# Side-chain swaps in a nanobody against a Microbacteriaceae glutaredoxin domain

The target, a glutaredoxin domain-containing protein from Microbacteriaceae, presents a chemically mixed site of loops, helix ends and strand residues. Leucines, valines and prolines lie among charged side chains and exposed backbone, so a binder has to cover nonpolar surface without leaving the polar groups beside it unpaired. The binder here is a nanobody (VHH). All structures and binding outcomes below are computed predictions, not measurements.

Target sequence: MSASTTPAELPGTVLVYGRVDCTDTQRTRALLERLAVPAEFLDVESDAALAREAARLGGGPRVPVVRFPDGTVEVEPSDELVLDRLGLER

Starting nanobody: DVQLVESGGGLVQAGGSLRVSCAASGRTSSIKAMGWFRQAPGKEREFVAAIILKSGLTYYADSVKGRFTISRDSAKNTVYLQMNSLKPEDTAVYYCAARRVVYTPKDWGESEFDYWGQGTQVTVSS

The two are predicted to dock like this:
Amino acid sequence: MSASTTPAELPGTVLVYGRVDCTDTQRTRALLERLAVPAEFLDVESDAALAREAARLGGGPRVPVVRFPDGTVEVEPSDELVLDRLGLER
Amino acid sequence: DVQLVESGGGLVQAGGSLRVSCAASGRTSSIKAMGWFRQAPGKEREFVAAIILKSGLTYYADSVKGRFTISRDSAKNTVYLQMNSLKPEDTAVYYCAARRVVYTPKDWGESEFDYWGQGTQVTVSS
């Protein structure tokens, strides 16, 4: 487990709560990497506090839970929804 | 239809800090990103920083990373550039710019921006 040092207070950082072996988590992380979007991966299997926070934000057990810099949260978002929340066009 | 007005420029000693602001007015709902460019005497205008208004995503030129911070107000019509650890080479006219679309992959070239302010002078003395 690596400790996150990404400043959560900086604009532009996307939080991805998820599991390493989750296909949807992998897809969303790969999208953010391709877009060169600052993102922090929060492994819910590594820390029960992270699992609780993800469940609180997402309203349930499903992952990934994505928190955008403006505070909005999406559960299992499509790539197109992620682009829309980020203000980007293909 | 969109007007951009910069303020906050001035003279500051090297190592100092300065904050410049840009207020957008008019048809501001069409704007997706705002940013800053600068032009030093005898040089081409260069990208400094940008923010995507909806998401708050920020982008910086390598020369200013870690020293400059772009931010926006809650109404998303005003952006700020906090400039710390200023150097004489930061001396330039700073222009606010705005654009209606941000495509992927990202391109922060000046030709991608639709609206421009008149500029505000920042002078860093040694």
């Amino acid at each position: 487990m690596s400790a996150s040092t990404t400043p959560a207070e900086l604009p532009g950082t996307v939080l991805v709560y998820g599991r390493v072996d989750c296909t949807d988590t992998q897809r969303t992380r790969a999208l953010l990497e391709r877009l060169a979007v600052p993102a922090e991966f929060l492994d819910v299997e590594s820390d029960a506090a992270l699992a609780r926070e993800a469940a609180r934000l997402g309203g349930g057990p499903r992952v990934p839970v994505v928190r955008f810099p403006d505070g909005t949260v999406e559960v299992e978002p499509s790539d197109e929804l992620v682009l829309d929340r980020l203000g980007l066009e293909r | 239809d969109v007007q951009l007005v910069e303020s906050g420029g001035g003279l500051v000693q090297a190592g100092g800090s300065l904050r410049v602001s840009c207020a957008a007015s008019g048809r501001t709902s069409s704007i997706k990103a705002m940013g800053w460019f600068r032009q030093a005497p005898g040089k081409e205008r260069e990208f400094v920083a940008a923010i995507i208004l909806k998401s708050g995503l920020t982008y910086y030129a390598d020369s200013v990373k870690g020293r400059f911070t772009i931010s926006r107000d809650s109404a998303k019509n005003t952006v700020y550039l906090q400039m710390n650890s200023l150097k004489p080479e930061d001396t330039a006219v700073y222009y606010c710019a705005a654009r209606r679309v941000v495509y992927t992959p990202k391109d922060w070239g000046e030709s991608e921006f639709d609206y421009w302010g008149q500029g505000t002078q920042v002078t860093v003395s040694s």

Residues are numbered sequentially along each chain, without an antibody numbering scheme. Every swap is in the nanobody, and each variant is built on and compared with the working design, the best one up to that point.

The starting nanobody uses two loops. In CDR2, Ile52, Ser55 and Leu57 lie against target Gly12, Val37 and Leu86 to Leu88, while Lys54 forms a salt bridge with target Asp84. In CDR3, Val102 and Thr104 make backbone hydrogen bonds with target Glu89, and Lys106 reaches the backbone of target Leu35.

## S55K/V102T

S55K/V102T is predicted to diminish binding sharply. Ser55 originally rests on target Leu86 and hydrogen-bonds to its backbone, while Val102 packs against target Leu88. The variant yields no reliable pose. A long charged chain and a hydroxyl may both suit these leucines poorly, but their effects cannot be separated.

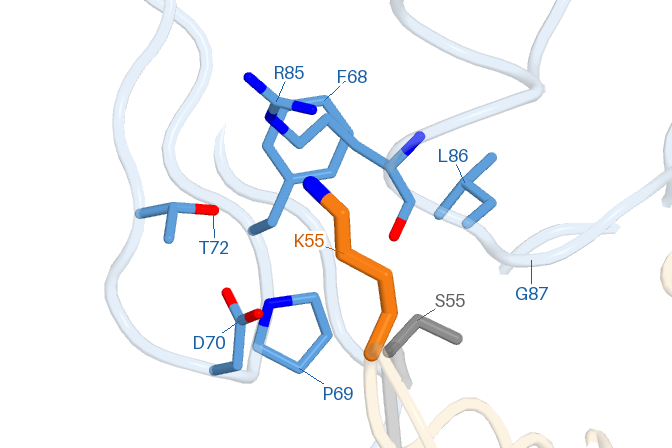
S55K near target Asp70, Arg85 and Leu86, with the variant laid onto the earlier design's pose (old side chain gray, new one orange, target residues blue). Each close-up shows one of several predicted models, with close polar atoms joined by dashes; only those that persist from model to model count as bonds in the text.

## S55P

S55P is predicted to be harmless but no improvement. Proline gives up the serine's hydrogen bond to target Leu86, packs on target Pro69, Asp70 and Leu86, and makes a backbone hydrogen bond with Asp70. Meanwhile, nanobody Lys54 loses its bonds to target Asp84. The gains and losses appear to cancel, and Ser55 stays.

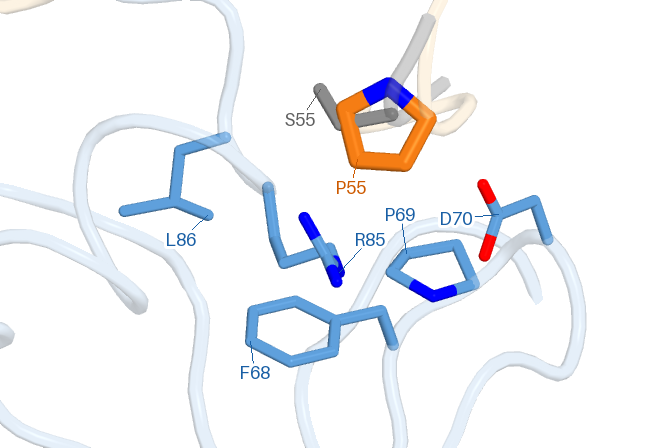
S55P beside target Pro69, Asp70 and Leu86.

## Y59F

A predicted gain follows from Y59F in CDR2. Tyr59 only grazes target Ala36 and Val37, whereas Phe59 packs on target Pro38. Removing the hydroxyl probably lets the ring settle against this nonpolar residue. Nanobody Leu57 also picks up target Thr13, and Pro105 takes over from Thr104 on target Leu35 and Leu88. Y59F enters the working design.

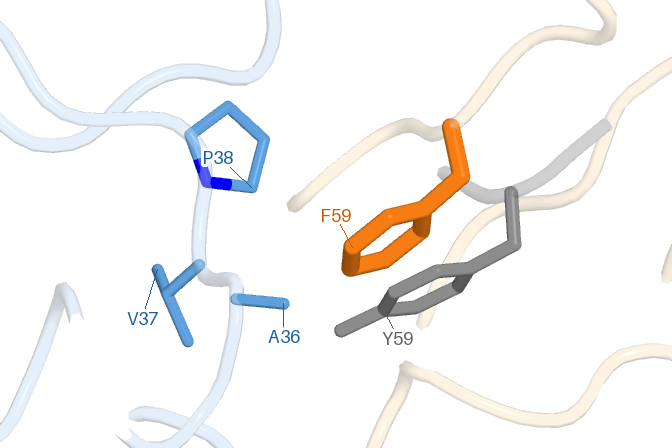
Y59F with target Ala36, Val37 and Pro38.

## S55N/F59W

S55N/F59W is expected to be a much weaker binder. In the working design, Ser55 hydrogen-bonds with both target Asp70 and Leu86, and Phe59 covers target Pro38. Both replacements are larger, so crowding is plausible, but no dependable pose emerges to show which is responsible.

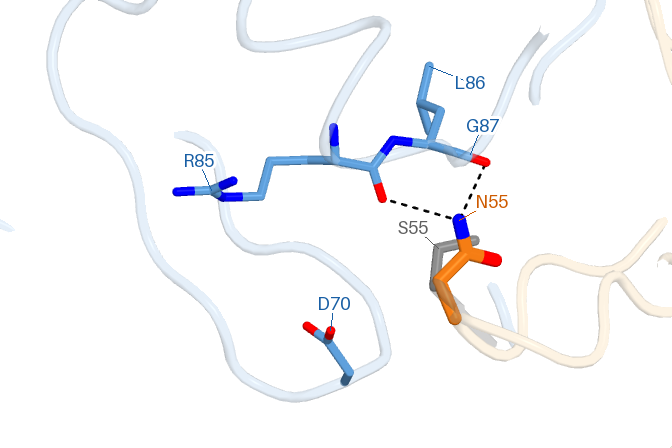
S55N next to target Asp70, Arg85, Leu86 and Gly87.

## T58G

T58G scores below the working design. Thr58 in CDR2 packs on target Gly12 and shares a backbone hydrogen bond with it, while glycine merely brushes Gly12 and Pro38. Nanobody Ser55 also loses its bond to target Asp70. In this setting, the more flexible glycine seems to loosen the loop.

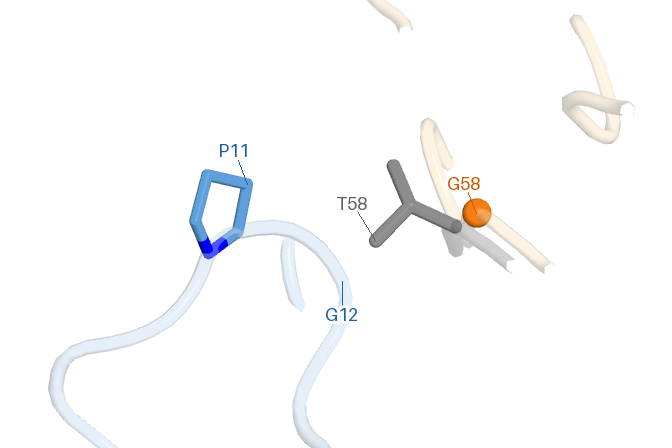
T58G facing target Pro11 and Gly12.

## V102D/T104D

The CDR3 pair V102D/T104D brings a predicted loss. Asp102 touches target Glu89 but lacks the valine's backbone bond to it and its packing on Leu88. Asp104 loses the threonine's faint contact with target Leu35, and nanobody Val101 and Tyr103 both leave Glu89. Placing two carboxylates near a glutamate and two leucines is a likely cause, though neither swap is tested alone.

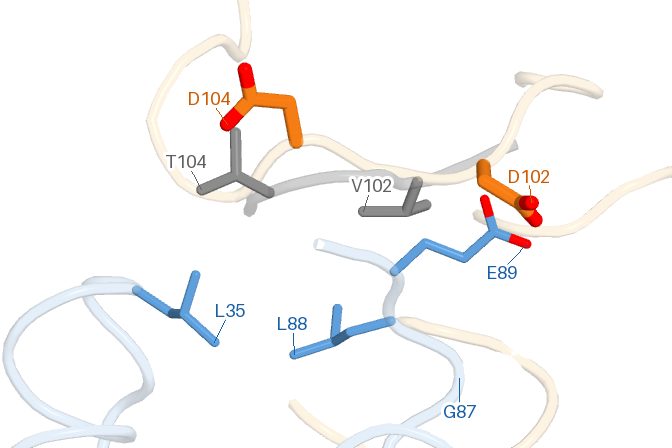
V102D/T104D near target Leu35, Leu88 and Glu89.

## V101I

V101I leaves predicted binding essentially unchanged. Both side chains pack against target Glu89, and the extra carbon finds no new partner. The working design keeps Val101.

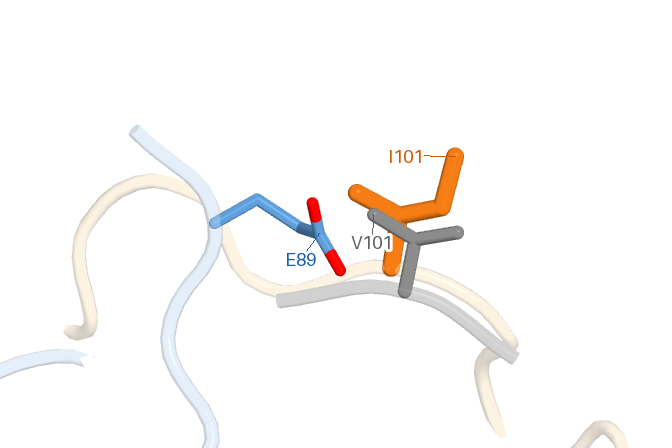
V101I against target Glu89.

## S55T/V102L

S55T/V102L scores far below the working design. Each swap adds just one carbon, at the Ser55 contact with target Asp70 and Leu86 and at the Val102 contact with target Leu88 and Glu89, yet the complex can no longer be placed with confidence. Both positions make backbone hydrogen bonds, so at least one may be sensitive to side-chain shape.

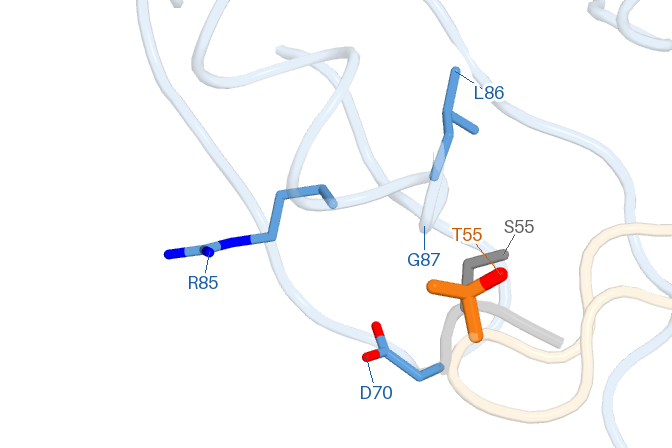
S55T among target Asp70, Arg85, Leu86 and Gly87.

## S55P with Phe59 present

On the Phe59 background, S55P is predicted to be harmful. Proline packs on target Pro69, Asp70, Arg85 and Leu86, but the serine's bond to Leu86 goes, nanobody Lys54 again releases target Asp84, and Leu57 leaves target Thr13. Ser55 already makes the backbone bond to Asp70 here, so proline may have less to offer in return than before.

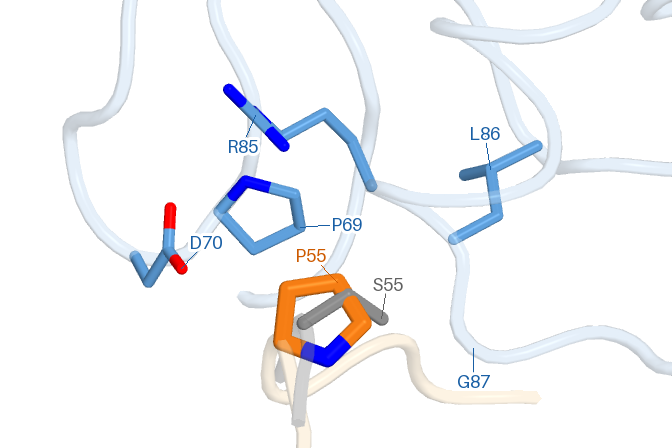
S55P with target Pro69, Asp70, Arg85 and Leu86.

## I52A

I52A is predicted to diminish binding. Ile52 sits only lightly against target Leu86, Gly87 and Leu88, and alanine makes no lasting contact. The effects spread along CDR2, where Lys54 loses target Asp84 and Ser55 loses its bond to target Asp70. This suggests that the isoleucine's bulk helps position its neighbors.

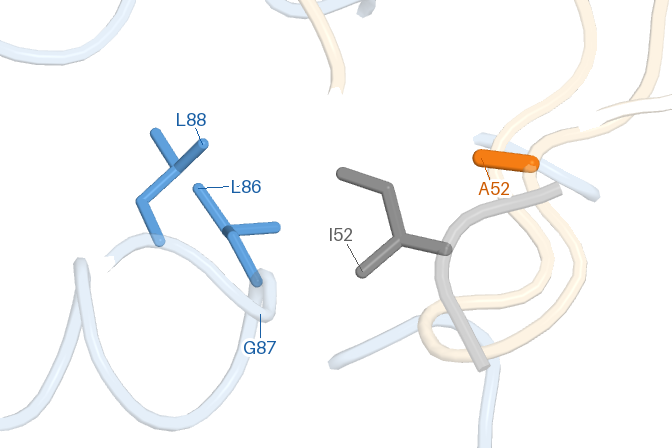
I52A opposite target Leu86, Gly87 and Leu88.

## L57I

With L57I, the nanobody is expected to be a weaker binder. Leu57 packs on target Thr13, Val37, Pro38 and Pro69. Isoleucine keeps the last three and trades Thr13 for Val14 and Leu86. These contacts do not explain the loss, although branching closer to the backbone may fit the patch less comfortably.

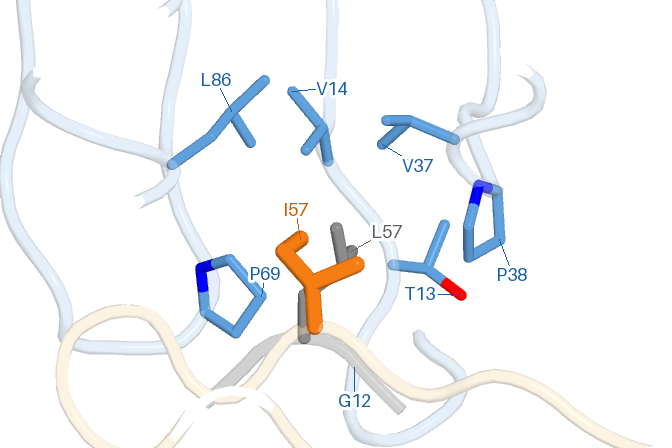
L57I among target Thr13, Val14, Val37, Pro38, Pro69 and Leu86.

## K106L

K106L in CDR3 is predicted to boost binding. In the working design, Lys106 hydrogen-bonds to the backbone of target Arg34 and packs on Leu35 and Ala36, whereas leucine only skims Leu35, Ala36 and Leu88. The benefit may be indirect: nanobody Thr104 replaces Pro105 on target Leu35 and Leu88, and Ile52 regains Leu88. Removing a positive charge near target Arg34 could also help. K106L is carried forward.

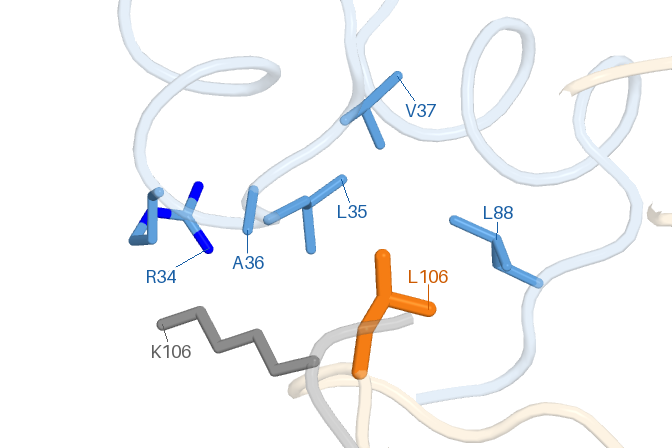
K106L near target Arg34, Leu35, Ala36 and Leu88.

## L57M/T104R

A large predicted loss accompanies L57M/T104R. Beforehand, Leu57 packs on target Val37, Pro38 and Pro69, and Thr104 packs on target Leu35 and Leu88 while hydrogen-bonding to the Glu89 backbone. The variant has no credible pose. Arginine may be too long and charged for the threonine's place, but the methionine could contribute too.

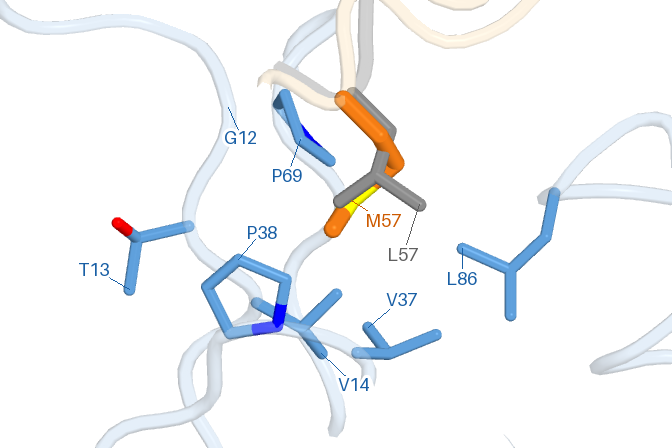
L57M with target Val37, Pro38, Pro69 and Leu86.

## S55P/T58G

Together, S55P/T58G score above the working design. Pro55 packs on target Pro69, Asp70, Arg85 and Leu86 and keeps the backbone bond to Asp70. Gly58 gives up the threonine's bonds to target Gly12, but nanobody Gly56 now pairs with that backbone instead. Nanobody Lys54 moves its salt bridge from target Asp84 to Asp70, and Leu57 gains target Leu86.

Each swap alone is a predicted loss on the earlier Phe59 design. One reading is that glycine gives the loop the freedom to rearrange around the rigid proline, though Leu106 is also new since those variants. Both swaps join the working design.

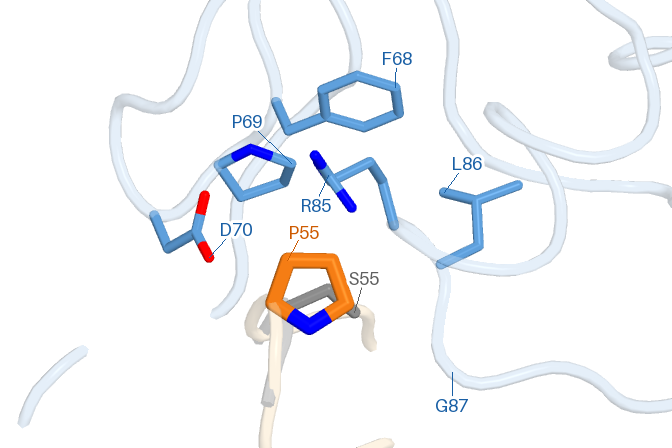
S55P beside target Pro69, Asp70, Arg85 and Leu86, with the old binder laid onto the new pose.

## Y103R/F113Y

Y103R/F113Y, both in CDR3, is predicted to be helpful. Tyr103 simply packs on target Glu89, while arginine keeps that packing and adds a salt bridge to Glu89 and a hydrogen bond to the backbone of target Arg90. Nanobody framework residue Arg72 also comes to rest on target Glu9. Position 113 has no stable target contact before or after, so the new charge pair is the likelier cause, although it is not isolated. Both swaps are kept.

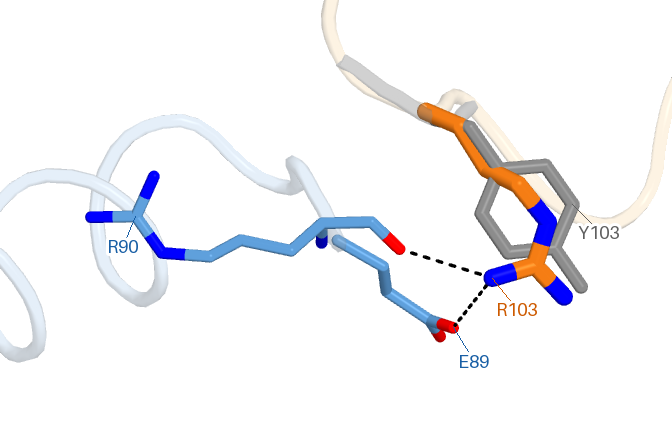
Y103R with target Glu89 and Arg90.

## K54W/R103N

K54W/R103N is predicted to diminish binding severely. Lys54 by now touches target Asp70 and Arg85 to Gly87 only lightly, and tryptophan packs on Arg85. Asn103 hardly reaches target Glu89, losing the salt bridge, the packing and the bond to Arg90. Removing two positive charges near acidic residues probably matters, but the share of each swap is unknown.

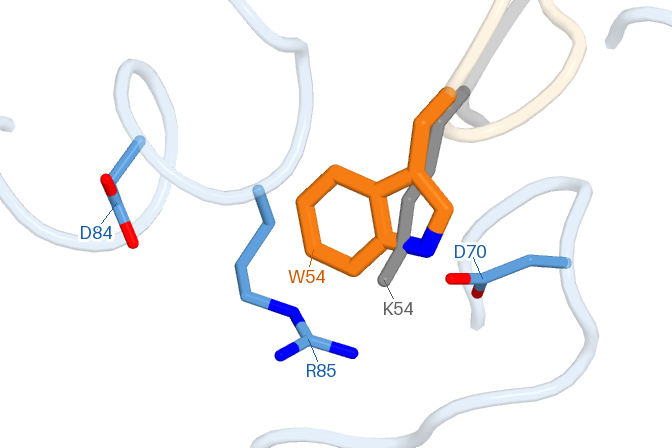
K54W near target Asp70, Asp84 and Arg85.

## P55L

P55L is expected to be a far weaker binder. Leucine still packs on target Pro69, Asp70 and Leu86, but it loses Arg85 and the backbone bond to Asp70, and the pose shifts. Nanobody Gly56, Leu57 and Phe59 lose target Gly12, Pro69 and Pro38, respectively, while Lys54 ends up near the like charge of target Arg85. Nonpolar character alone seems insufficient here without proline's compact shape.

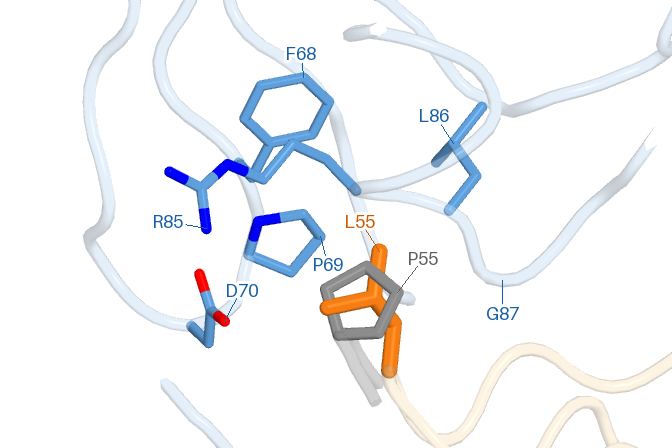
P55L among target Pro69, Asp70, Arg85 and Leu86.

## G58Y/V101P

G58Y/V101P produces a steep predicted loss. Gly58 lies loosely by target Pro11 and Pro38, and Val101 packs on target Glu89. With no trustworthy pose for the variant, the cause stays open: tyrosine may crowd the rearranged CDR2, or proline may distort CDR3 beside its backbone bonds.

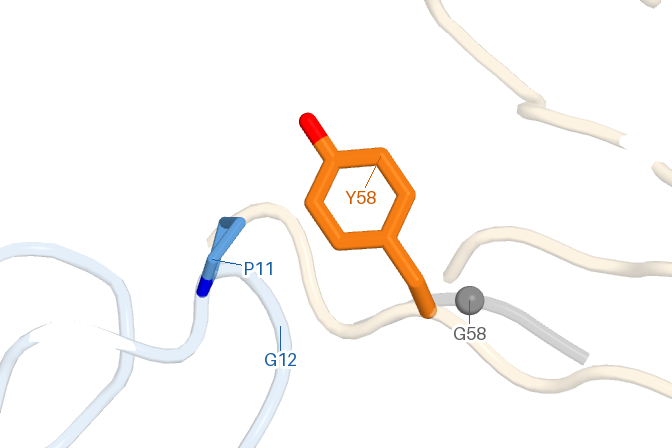
G58Y facing target Pro11 and Gly12.

## The resulting design

The best design carries S55P/T58G/Y59F/Y103R/K106L/F113Y. It is expected to be a much stronger binder than the starting nanobody, and its interface is modelled with confidence.

Final nanobody: DVQLVESGGGLVQAGGSLRVSCAASGRTSSIKAMGWFRQAPGKEREFVAAIILKPGLGFYADSVKGRFTISRDSAKNTVYLQMNSLKPEDTAVYYCAARRVVRTPLDWGESEYDYWGQGTQVTVSS

Beyond the two loops, framework residues Ser71, Arg72, Ser74, Lys76 and Tyr80 meet target Ser4 and Ala8 to Leu10, including a salt bridge from Arg72 to target Glu9. No variant tests these positions.

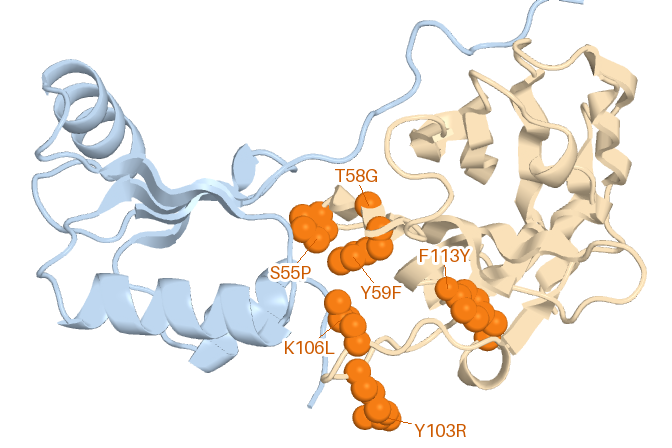
The whole final complex, with the target pale blue, the nanobody pale orange and the side chains that differ from the start shown as orange spheres.

## What this target wants from a binder

In CDR2, the predictions favor nonpolar side chains of particular shapes: phenylalanine at 59 on target Pro38, leucine at 57 on target Val37, Pro69 and Leu86, and a supporting isoleucine at 52. Position 55 does best with a compact residue that preserves the backbone bond to target Asp70. Proline there is favored only together with glycine at 58, where Gly56 takes over the bond to target Gly12.

In CDR3, they favor Val102 and Thr104, which pair with the backbone of target Glu89 and cover target Leu88 and Leu35. Arginine at 103 suits the charge of Glu89, position 101 accepts valine or isoleucine, and leucine is preferred to lysine at 106.

The predictions disfavor leucine at 55, isoleucine at 57 and alanine at 52. Paired swaps also argue, less directly, against aspartates at 102 and 104, against removing the positive charges at 54 and 103, and against lysine, asparagine or threonine at 55.